A tyrosine projects from a helix of the target, a Sel1 repeat family protein from a Verrucomicrobiales bacterium, into the meeting place of two binder loops. It offers them a ring for nonpolar contact and a hydroxyl for hydrogen bonding. The binder is a nanobody of 113 residues.

Target sequence: MLGWMYENGRGVKQNFALAAEWYRRAALQGLSVGQISLGLFYFHGAGVEKDPVKAYKWLLLSAGNGHEKAAKYCEEIARELTPAQVEVAREQAARFEAKPTLQVKPVHSGG

Starting nanobody: QVQLVESGGGLVQPGRSLRLSCAASGYTIADDVVAWYRQAPGKQRELVASILPLGFMVYADSVKGRFTISRDNGKNTVYLQMNSLKPEDTAVYYCNVGLGAYWGQGTQVTVSS

Predicted starting complex, target first:
């Protein structure tokens, strides 16, 4: 099972898709590690369609939640975005609110 | 001052193998994104392989099953094992850490009869 998943993109994409769903849940709860991981998945097109604007959005959120490497990654990704794309991602990040009534508090209370 | 020193490139015949190494100093690679990129003449630089947080490994479709990225945290070194080399693998290979923050100078790989 794991062997065929890494051997071709079909199996690897399925494994990455499951990981992306787990990171999305963590990211929506405001967990900085989930946010940076999801951002990197969007940057690479791993388990999701490549989307540098969404990558930047999630990395901005991770940096705002204290992930030290996320701020540096934001600097690197921003070089590949137009000013309009940066503005879209910043607006999306500013509109984001963790869903504190769902799973955020039991898993990550200080985030 | 971060330094990335690549080695292991060269001229080889099709079907042969090479191992690229990238030794990092001034920067700990264990908790970061590490990657190999390549750039062929007249083409844009492209991702070859990357190790993401939590150990996920991403490969370009053209190298899957032939190339393996790895790292040795004790030596602070990233590797690219390149098997079954083809002429289209000819390029300058660059080590990258920190999602573009730091780059090596590149090592030439030439696959030719």
């Amino acid at each position: 099972m794991l062997g065929w998943m890494y051997e071709n993109g079909r199996g690897v994409k399925q494994n990455f898709a499951l990981a992306a769903e787990w990171y999305r849940r963590a990211a929506l709860q405001g967990l900085s590690v989930g946010q940076i991981s999801l951002g990197l998945f969007y940057f690479h097109g791993a388990g999701v369609e490549k989307d540098p604007v969404k990558a930047y959005k999630w990395l901005l959120l991770s940096a705002g939640n204290g992930h030290e490497k996320a701020a540096k990654y934001c600097e690197e990704i921003a070089r590949e975005l137009t000013p309009a794309q940066v503005e879209v991602a910043r607006e999306q990040a500013a509109r984001f609110e963790a869903k504190p009534t769902l799973q955020v508090k039991p898993v990550h209370s200080g985030g | 001052q971060v330094q990335l020193v690549e080695s292991g490139g060269g001229l080889v015949q099709p079907g042969r193998s090479l191992r690229l190494s990238c030794a990092a100093s001034g920067y700990t690679i264990a908790d970061d994104v590490v990657a190999w990129y390549r750039q062929a003449p007249g083409k844009q630089r492209e991702l070859v392989a990357s190790i993401l947080p939590l150990g996920f490994m991403v490969y370009a479709d053209s190298v899957k099953g032939r190339f393996t990225i790895s790292r040795d945290n004790g030596k602070n070194t990233v590797y690219l094992q390149m098997n079954s080399l083809k002429p289209e693998d000819t390029a300058v290979y660059y080590c990258n850490v920190g999602l573009g923050a730091y780059w090596g100078q590149g090592t030439q790989v030439t696959v030719s009869s």

Residues are numbered sequentially along each chain, without an antibody numbering scheme, which makes the tyrosine Y73. At the start, the binder's CDR1 loop meets target L40, K69 and Y73. CDR3 lies against target L40, F43, Y73, E76 and I77, and CDR2 covers a neighbouring aromatic surface that includes target F16, Y23, F41 and H44. All structures and effects described here are computed predictions about the interface, not measurements.

## Design 1: F56L

The binder is changed by F56L in CDR2, and the predicted result is impaired binding. The phenylalanine rests against target F16, A19, Y23 and F41. Leucine keeps F16 and F41 and finds target W4, but leaves A19 and Y23, which may account for the loss. The starting nanobody remains the current lead.

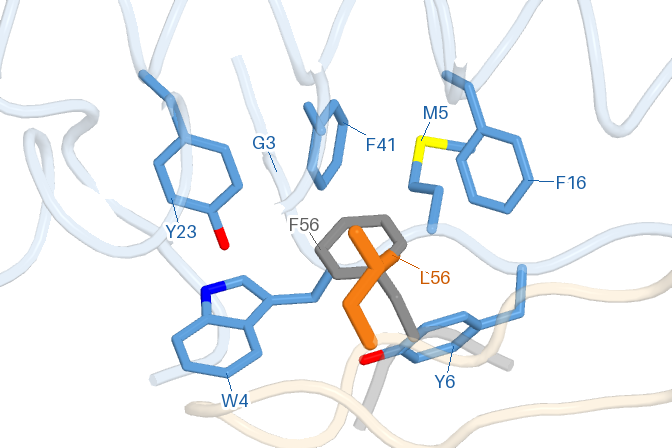
F56L, with the old side chain in gray, the new one in orange and target residues, including W4, F16, Y23 and F41, in blue. Throughout, dashed lines are the polar contacts of just the one model drawn; the text goes by what most predictions agree on, which may be fewer bonds.

## Design 2: L99T

If L99T is made in CDR3, binding is predicted to be far poorer. The leucine sits in a hydrophobic patch formed by target L40, F43, Y73 and I77. Threonine is shorter and more polar, and probably covers this patch badly, although the mutant cannot be placed reliably enough to tell. The mutation is dropped.

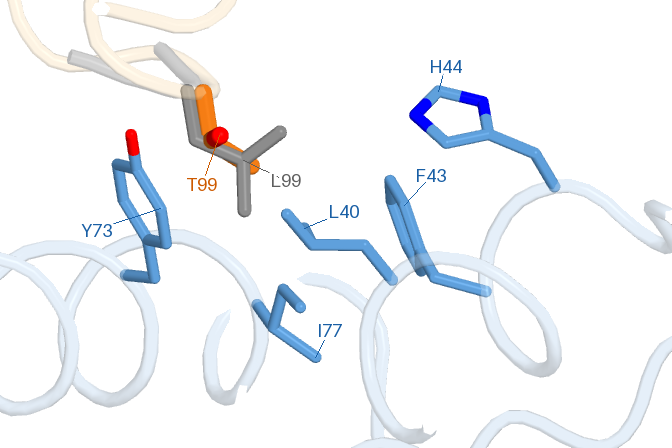
L99T beside target L40, F43, H44, Y73 and I77.

## Design 3: L99F

L99F counts as a loss for predicted binding. Phenylalanine preserves the hydrophobic character of the position, so greasiness alone appears insufficient. Its flat ring may fit among target L40, F43, Y73 and I77 less well than branched leucine, but the new geometry is uncertain. The binder keeps L99.

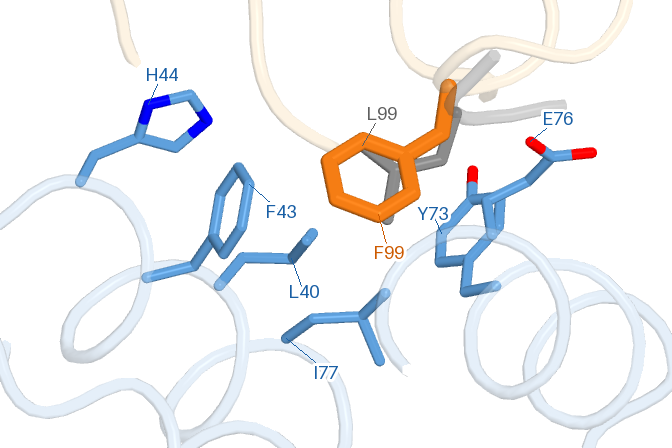
L99F with target L40, F43, Y73, E76 and I77.

## Design 4: G100L

The expected effect of G100L in CDR3 is that binding gets stronger. Glycine only grazes target E76, whereas leucine reaches target F43 and E80. The added side chain plausibly extends the nonpolar contact that binder L99 already makes with F43. This design becomes the current lead.

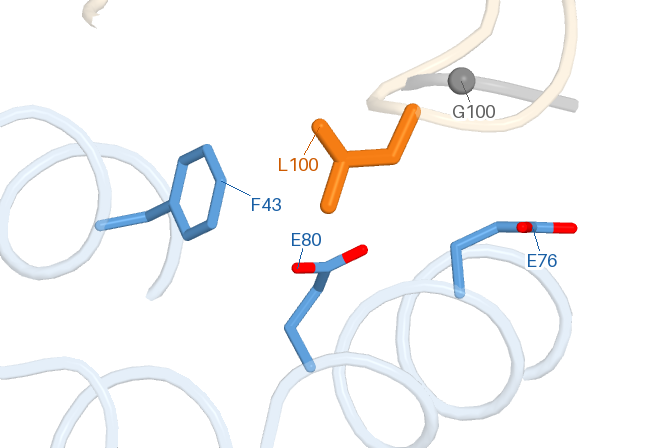
G100L near target F43, E76 and E80.

## Design 5: D32E and L99Q

The binder takes D32E in CDR1 together with L99Q in CDR3, and predicted binding is severely impaired. In the current lead, D32 hydrogen-bonds to target Y73 while L99 occupies the hydrophobic patch beside it. Neither replacement has a dependable modelled position. A polar glutamine in that patch is a reasonable suspect, given the earlier results at 99, but the two effects cannot be separated. Both mutations are discarded.

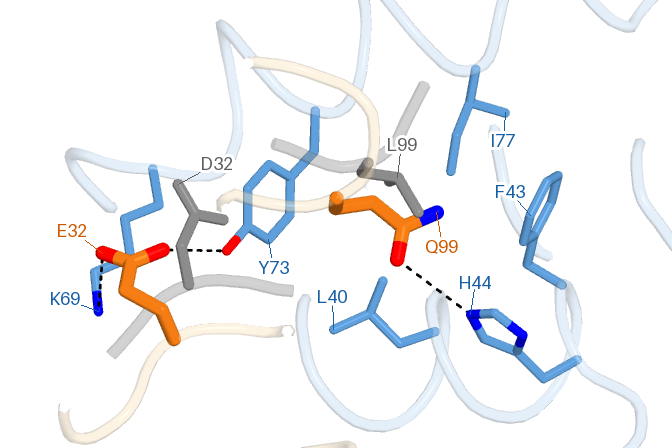
D32E and L99Q with target L40, F43, K69, Y73 and I77.

## Design 6: L100R

If L100R is made, binding is expected to be poorer. Arginine retains the leucine's contacts with target F43 and E80, touches target E76 and forms a salt bridge with E80. An exposed ion pair must compete with water, and this one may not repay the cost of bringing a charged group near F43. Leucine stays at binder position 100.

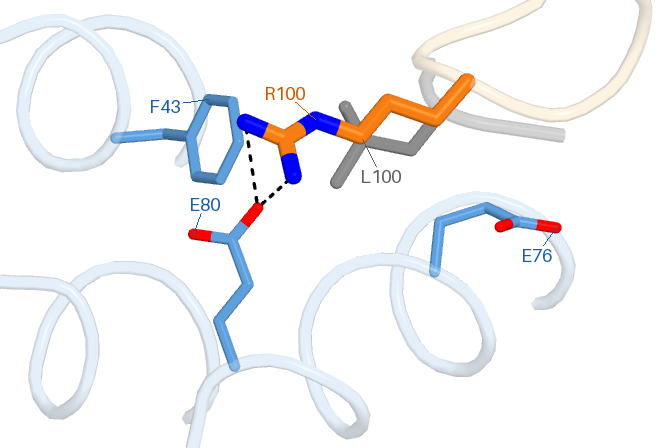
L100R beside target F43, E76 and E80.

## Design 7: L52Y

L52Y in CDR2 is a heavy loss for predicted binding. Leucine lies against target F41 and H44. Tyrosine keeps both, adds target L40, and hydrogen-bonds to H44 and the L40 backbone, while binder V58 gains contact with target A46. These additions do not explain the result, though the larger ring may be costly to accommodate. The current lead is unchanged.

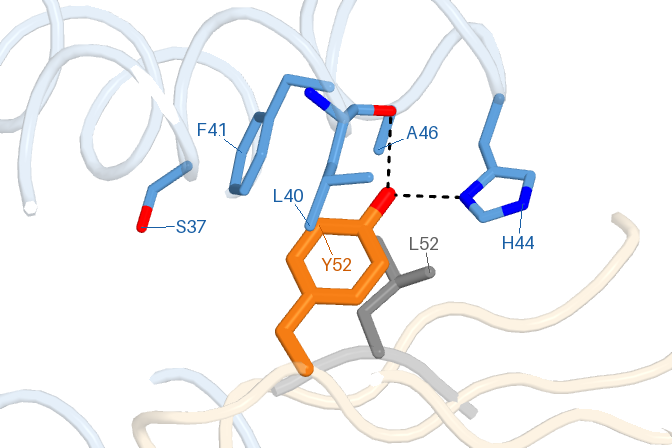
L52Y among target S37, L40, F41, H44 and A46.

## Design 8: L52P and L100F

The expected effect of L52P with L100F is that binding gets much weaker. The pair removes a CDR2 leucine from target F41 and H44 and a CDR3 leucine from target F43 and E80, and no trustworthy arrangement emerges for their replacements. Proline could distort the CDR2 backbone, or phenylalanine could fit poorly in CDR3. Neither can be blamed alone, and neither is kept.

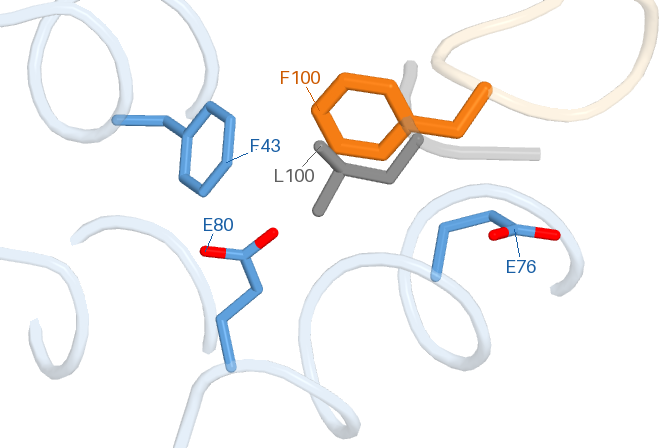
The L100F mutation with target F43, E76 and E80.

## Design 9: M57I

The binder is changed by M57I in CDR2, with essentially no net effect on predicted binding. Methionine makes only glancing contact with target F16. With isoleucine, the binder backbone hydrogen-bonds to target Q14, an interaction that needs no particular side chain. The current lead carries on with M57.

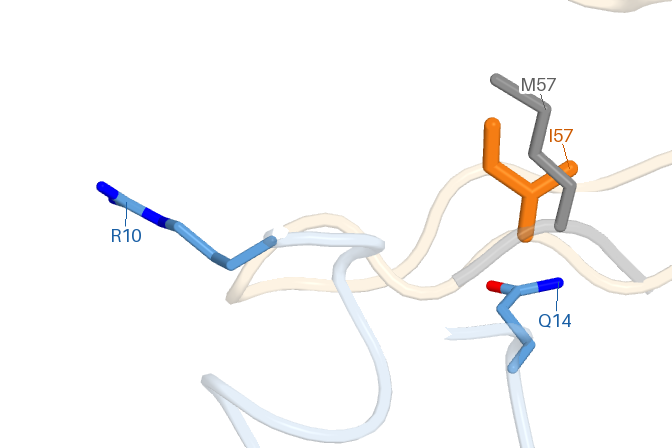
M57I near target R10 and Q14.

## Design 10: P53L and M57R

If P53L and M57R are made together in CDR2, binding is predicted to be better. Proline touches only target L40, while leucine spans target I36, L40, K69 and Y73. Arginine, like the methionine before it, merely brushes target F16. Binder F56 also regains a contact with target Y23 that the current lead lacks.

The broader reach of leucine is the more obvious explanation, but neither mutation is tested alone. Both pass into the new current lead.

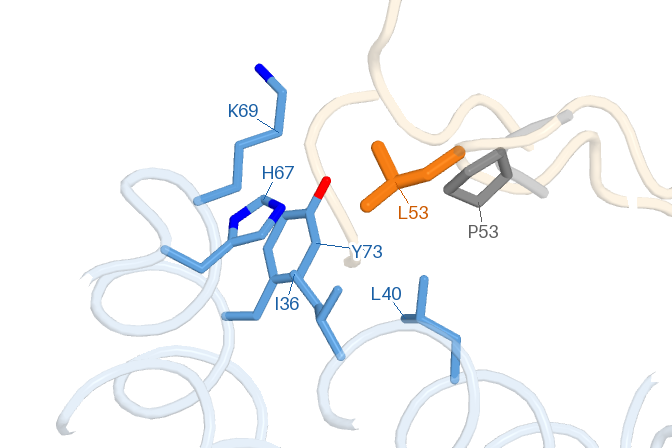
The P53L mutation with target I36, L40, H67, K69 and Y73.

## Design 11: F56E

F56E counts as a gain for predicted binding. In the current lead, the phenylalanine contacts target G3, F16, A19, Y23 and F41. Glutamate gives up G3 and A19, stays against the aromatic residues and adds a hydrogen bond to Y23.

Its methylene groups can lie along the rings while its carboxylate accepts a bond from the tyrosine hydroxyl. This may be why it fares differently from the leucine of design 1, which loses Y23 and offers no such acceptor. The E56 design becomes the current lead.

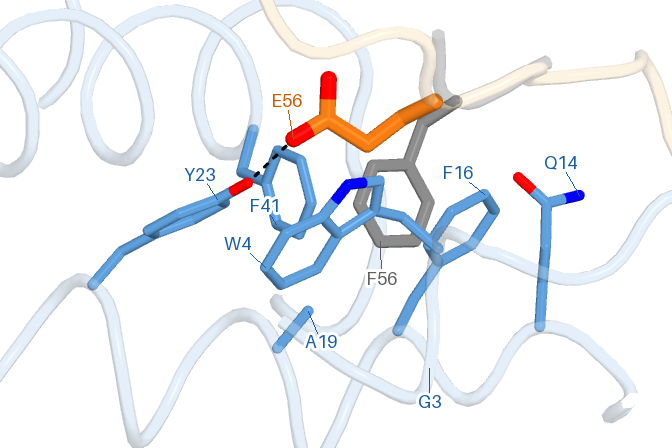
F56E with target G3, F16, A19, Y23 and F41.

## Design 12: G55D

The expected effect of G55D in CDR2 is that binding gets neither stronger nor weaker. Glycine is at the margin of contact with target Q14, and aspartate finds no consistent partner on the target. The position seems to lie outside the working interface, and the mutation is not carried forward.

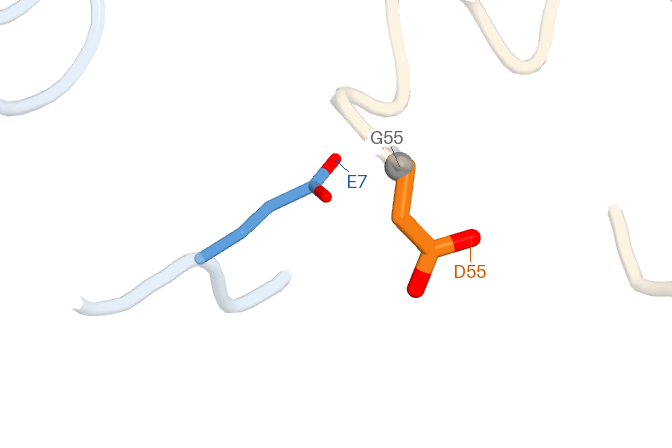
G55D shown with target E7.

## Design 13: L52I

The binder takes L52I, and predicted binding suffers. In the current lead, L52 contacts target L40 and F41, and isoleucine does the same. Elsewhere, binder S50 gains contact and a hydrogen bond with target H44, and binder V58 reaches target A46, but binder D32 loses its packing against target K69. Moving the branch closer to the backbone may shift how the whole nanobody sits. Leucine is retained.

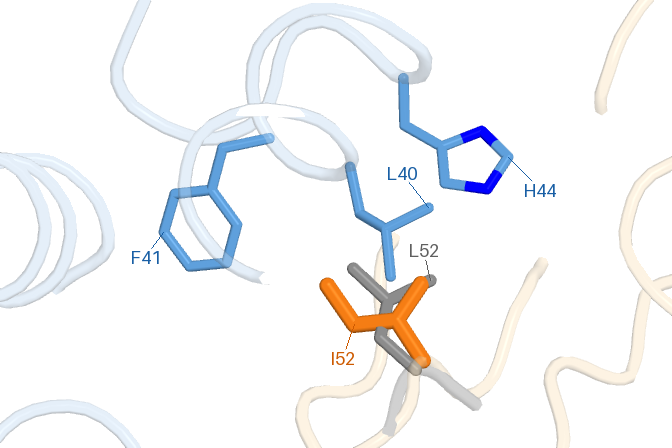
L52I beside target L40, F41 and H44.

## Design 14: D32W

If D32W is made in CDR1, binding is expected to be far poorer. Aspartate forms a salt bridge with target K69 and a hydrogen bond with target Y73. Tryptophan leans on target K69, K72 and Y73 but makes neither polar interaction.

The disturbance spreads to CDR2, where binder L53 loses target K69 and Y73 and binder E56 loses its packing with target Y23. Lost charge pairing and added bulk probably both contribute, and a new hydrogen bond from binder S50 to target H44 does not compensate. The binder keeps D32.

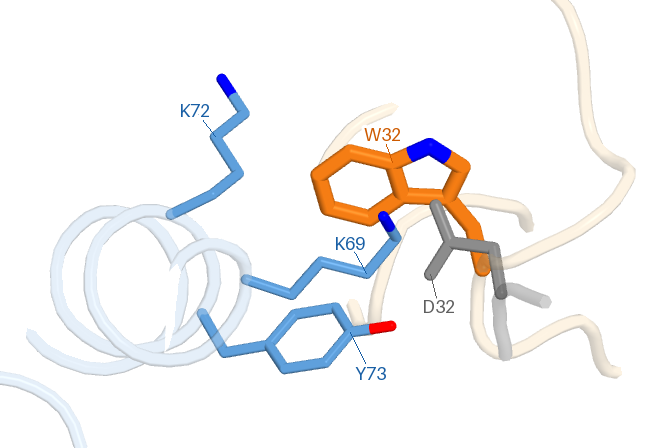
D32W with target K69, K72 and Y73.

## Design 15: S50N

S50N in CDR2 is a loss for predicted binding. Serine scarcely reaches target H44, and the longer asparagine hydrogen-bonds to it. At the same time, binder L52 exchanges its contact with target L40 for one with H44. The hydrogen bond may therefore come at the price of better hydrophobic packing. The current lead stands.

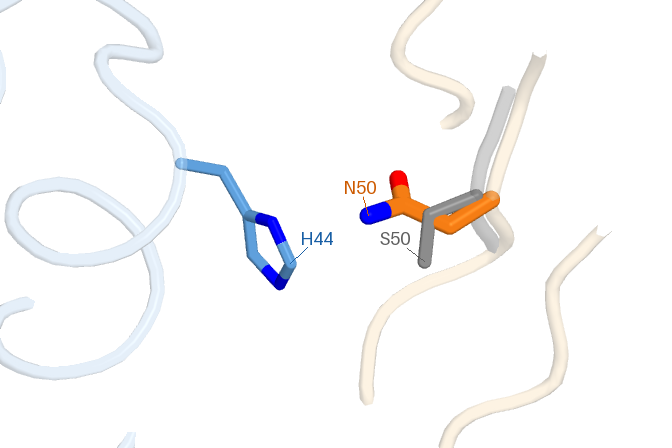
S50N beside target H44.

## Design 16: R57H

The expected effect of R57H is that binding stays about the same. In the current lead, the backbone of R57 hydrogen-bonds to target Q14. Histidine lacks that bond and only skims target F16, and binder E56 no longer packs against target Y23. These losses carry little apparent cost, in keeping with the tolerance seen earlier at position 57. Arginine is kept.

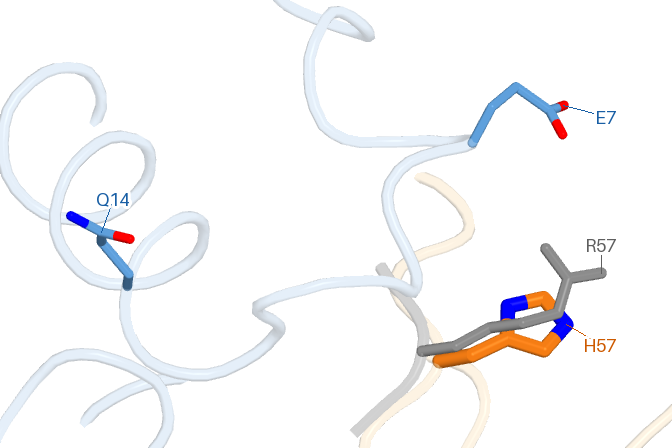
R57H near target E7 and Q14.

## Design 17: L52Y and L53F

The binder is changed by L52Y and L53F, and the predicted result is greatly impaired binding. Tyrosine keeps the leucine's contacts with target L40 and F41 and again hydrogen-bonds to target H44 and the L40 backbone. Phenylalanine holds target I36 and L40 but loses K69 and Y73.

Further away, binder framework residue Y37 hydrogen-bonds to target H44, binder V58 meets target A46, and contact with target E76 passes from binder A101 to L100. The adjacent rings may force the nanobody to reseat. Since L52Y alone is very damaging in design 7, the share due to L53F is unknown. Neither mutation is adopted.

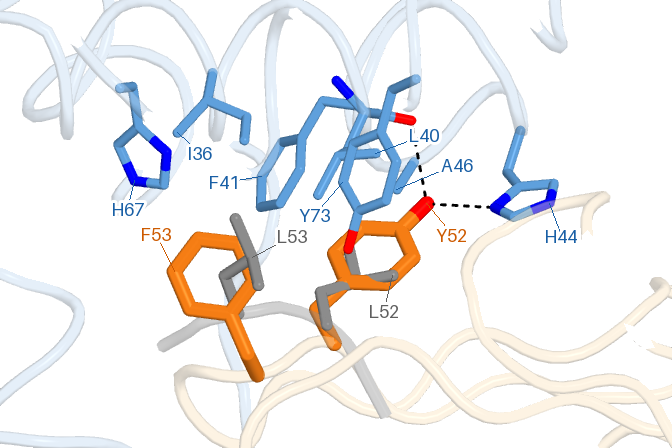
L52Y and L53F with target I36, L40, F41, H44, A46 and Y73.

## The resulting nanobody

The best design overall is design 11, which carries P53L, F56E, M57R and G100L. Its predicted binding is far better than that of the starting nanobody, and its interface is modelled with confidence.

Final sequence: QVQLVESGGGLVQPGRSLRLSCAASGYTIADDVVAWYRQAPGKQRELVASILLLGERVYADSVKGRFTISRDNGKNTVYLQMNSLKPEDTAVYYCNVGLLAYWGQGTQVTVSS

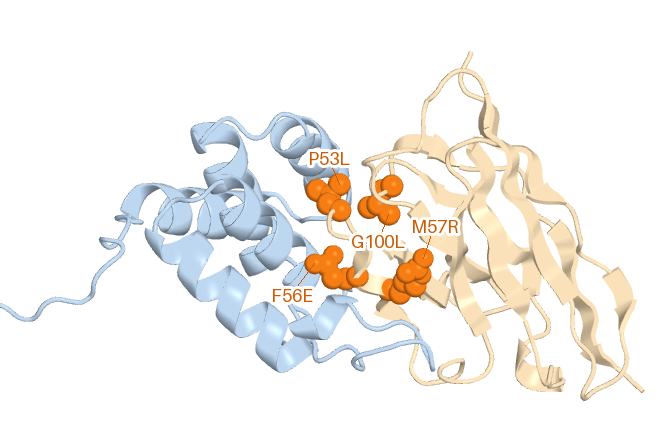
The whole final complex, with the target in pale blue, the binder in pale orange and the side chains that differ from the start as orange spheres.

## What the target asks of a binder

The predictions favor leucines over the hydrophobic surface around target L40 and Y73. Binder L99 sits among target L40, F43, Y73 and I77, and binder L100 extends the cover across target F43 to E80. From CDR2, L52 meets target L40 and F41, while L53, introduced together with R57, stretches from target I36 to Y73. Binder V33, L54 and V58 add nonpolar contacts, though no mutation tests them.

They also favor acidic side chains at two well-placed sites: binder D32 pairs with target K69 and Y73, and binder E56 hydrogen-bonds to target Y23 while lying against F16 and F41. Binder positions 55 and 57 appear tolerant of the few substitutions tried.

The predictions argue against replacing the leucines at binder positions 52 and 99, even with other hydrophobic residues, and against tryptophan at 32, asparagine at 50, leucine at 56 and arginine at 100. Extra polar bonds are no guarantee of improvement, since every design that gains a hydrogen bond to target H44 or a salt bridge to target E80 is predicted to bind less well. On this surface, a polar interaction seems most useful when it leaves the surrounding nonpolar fit intact.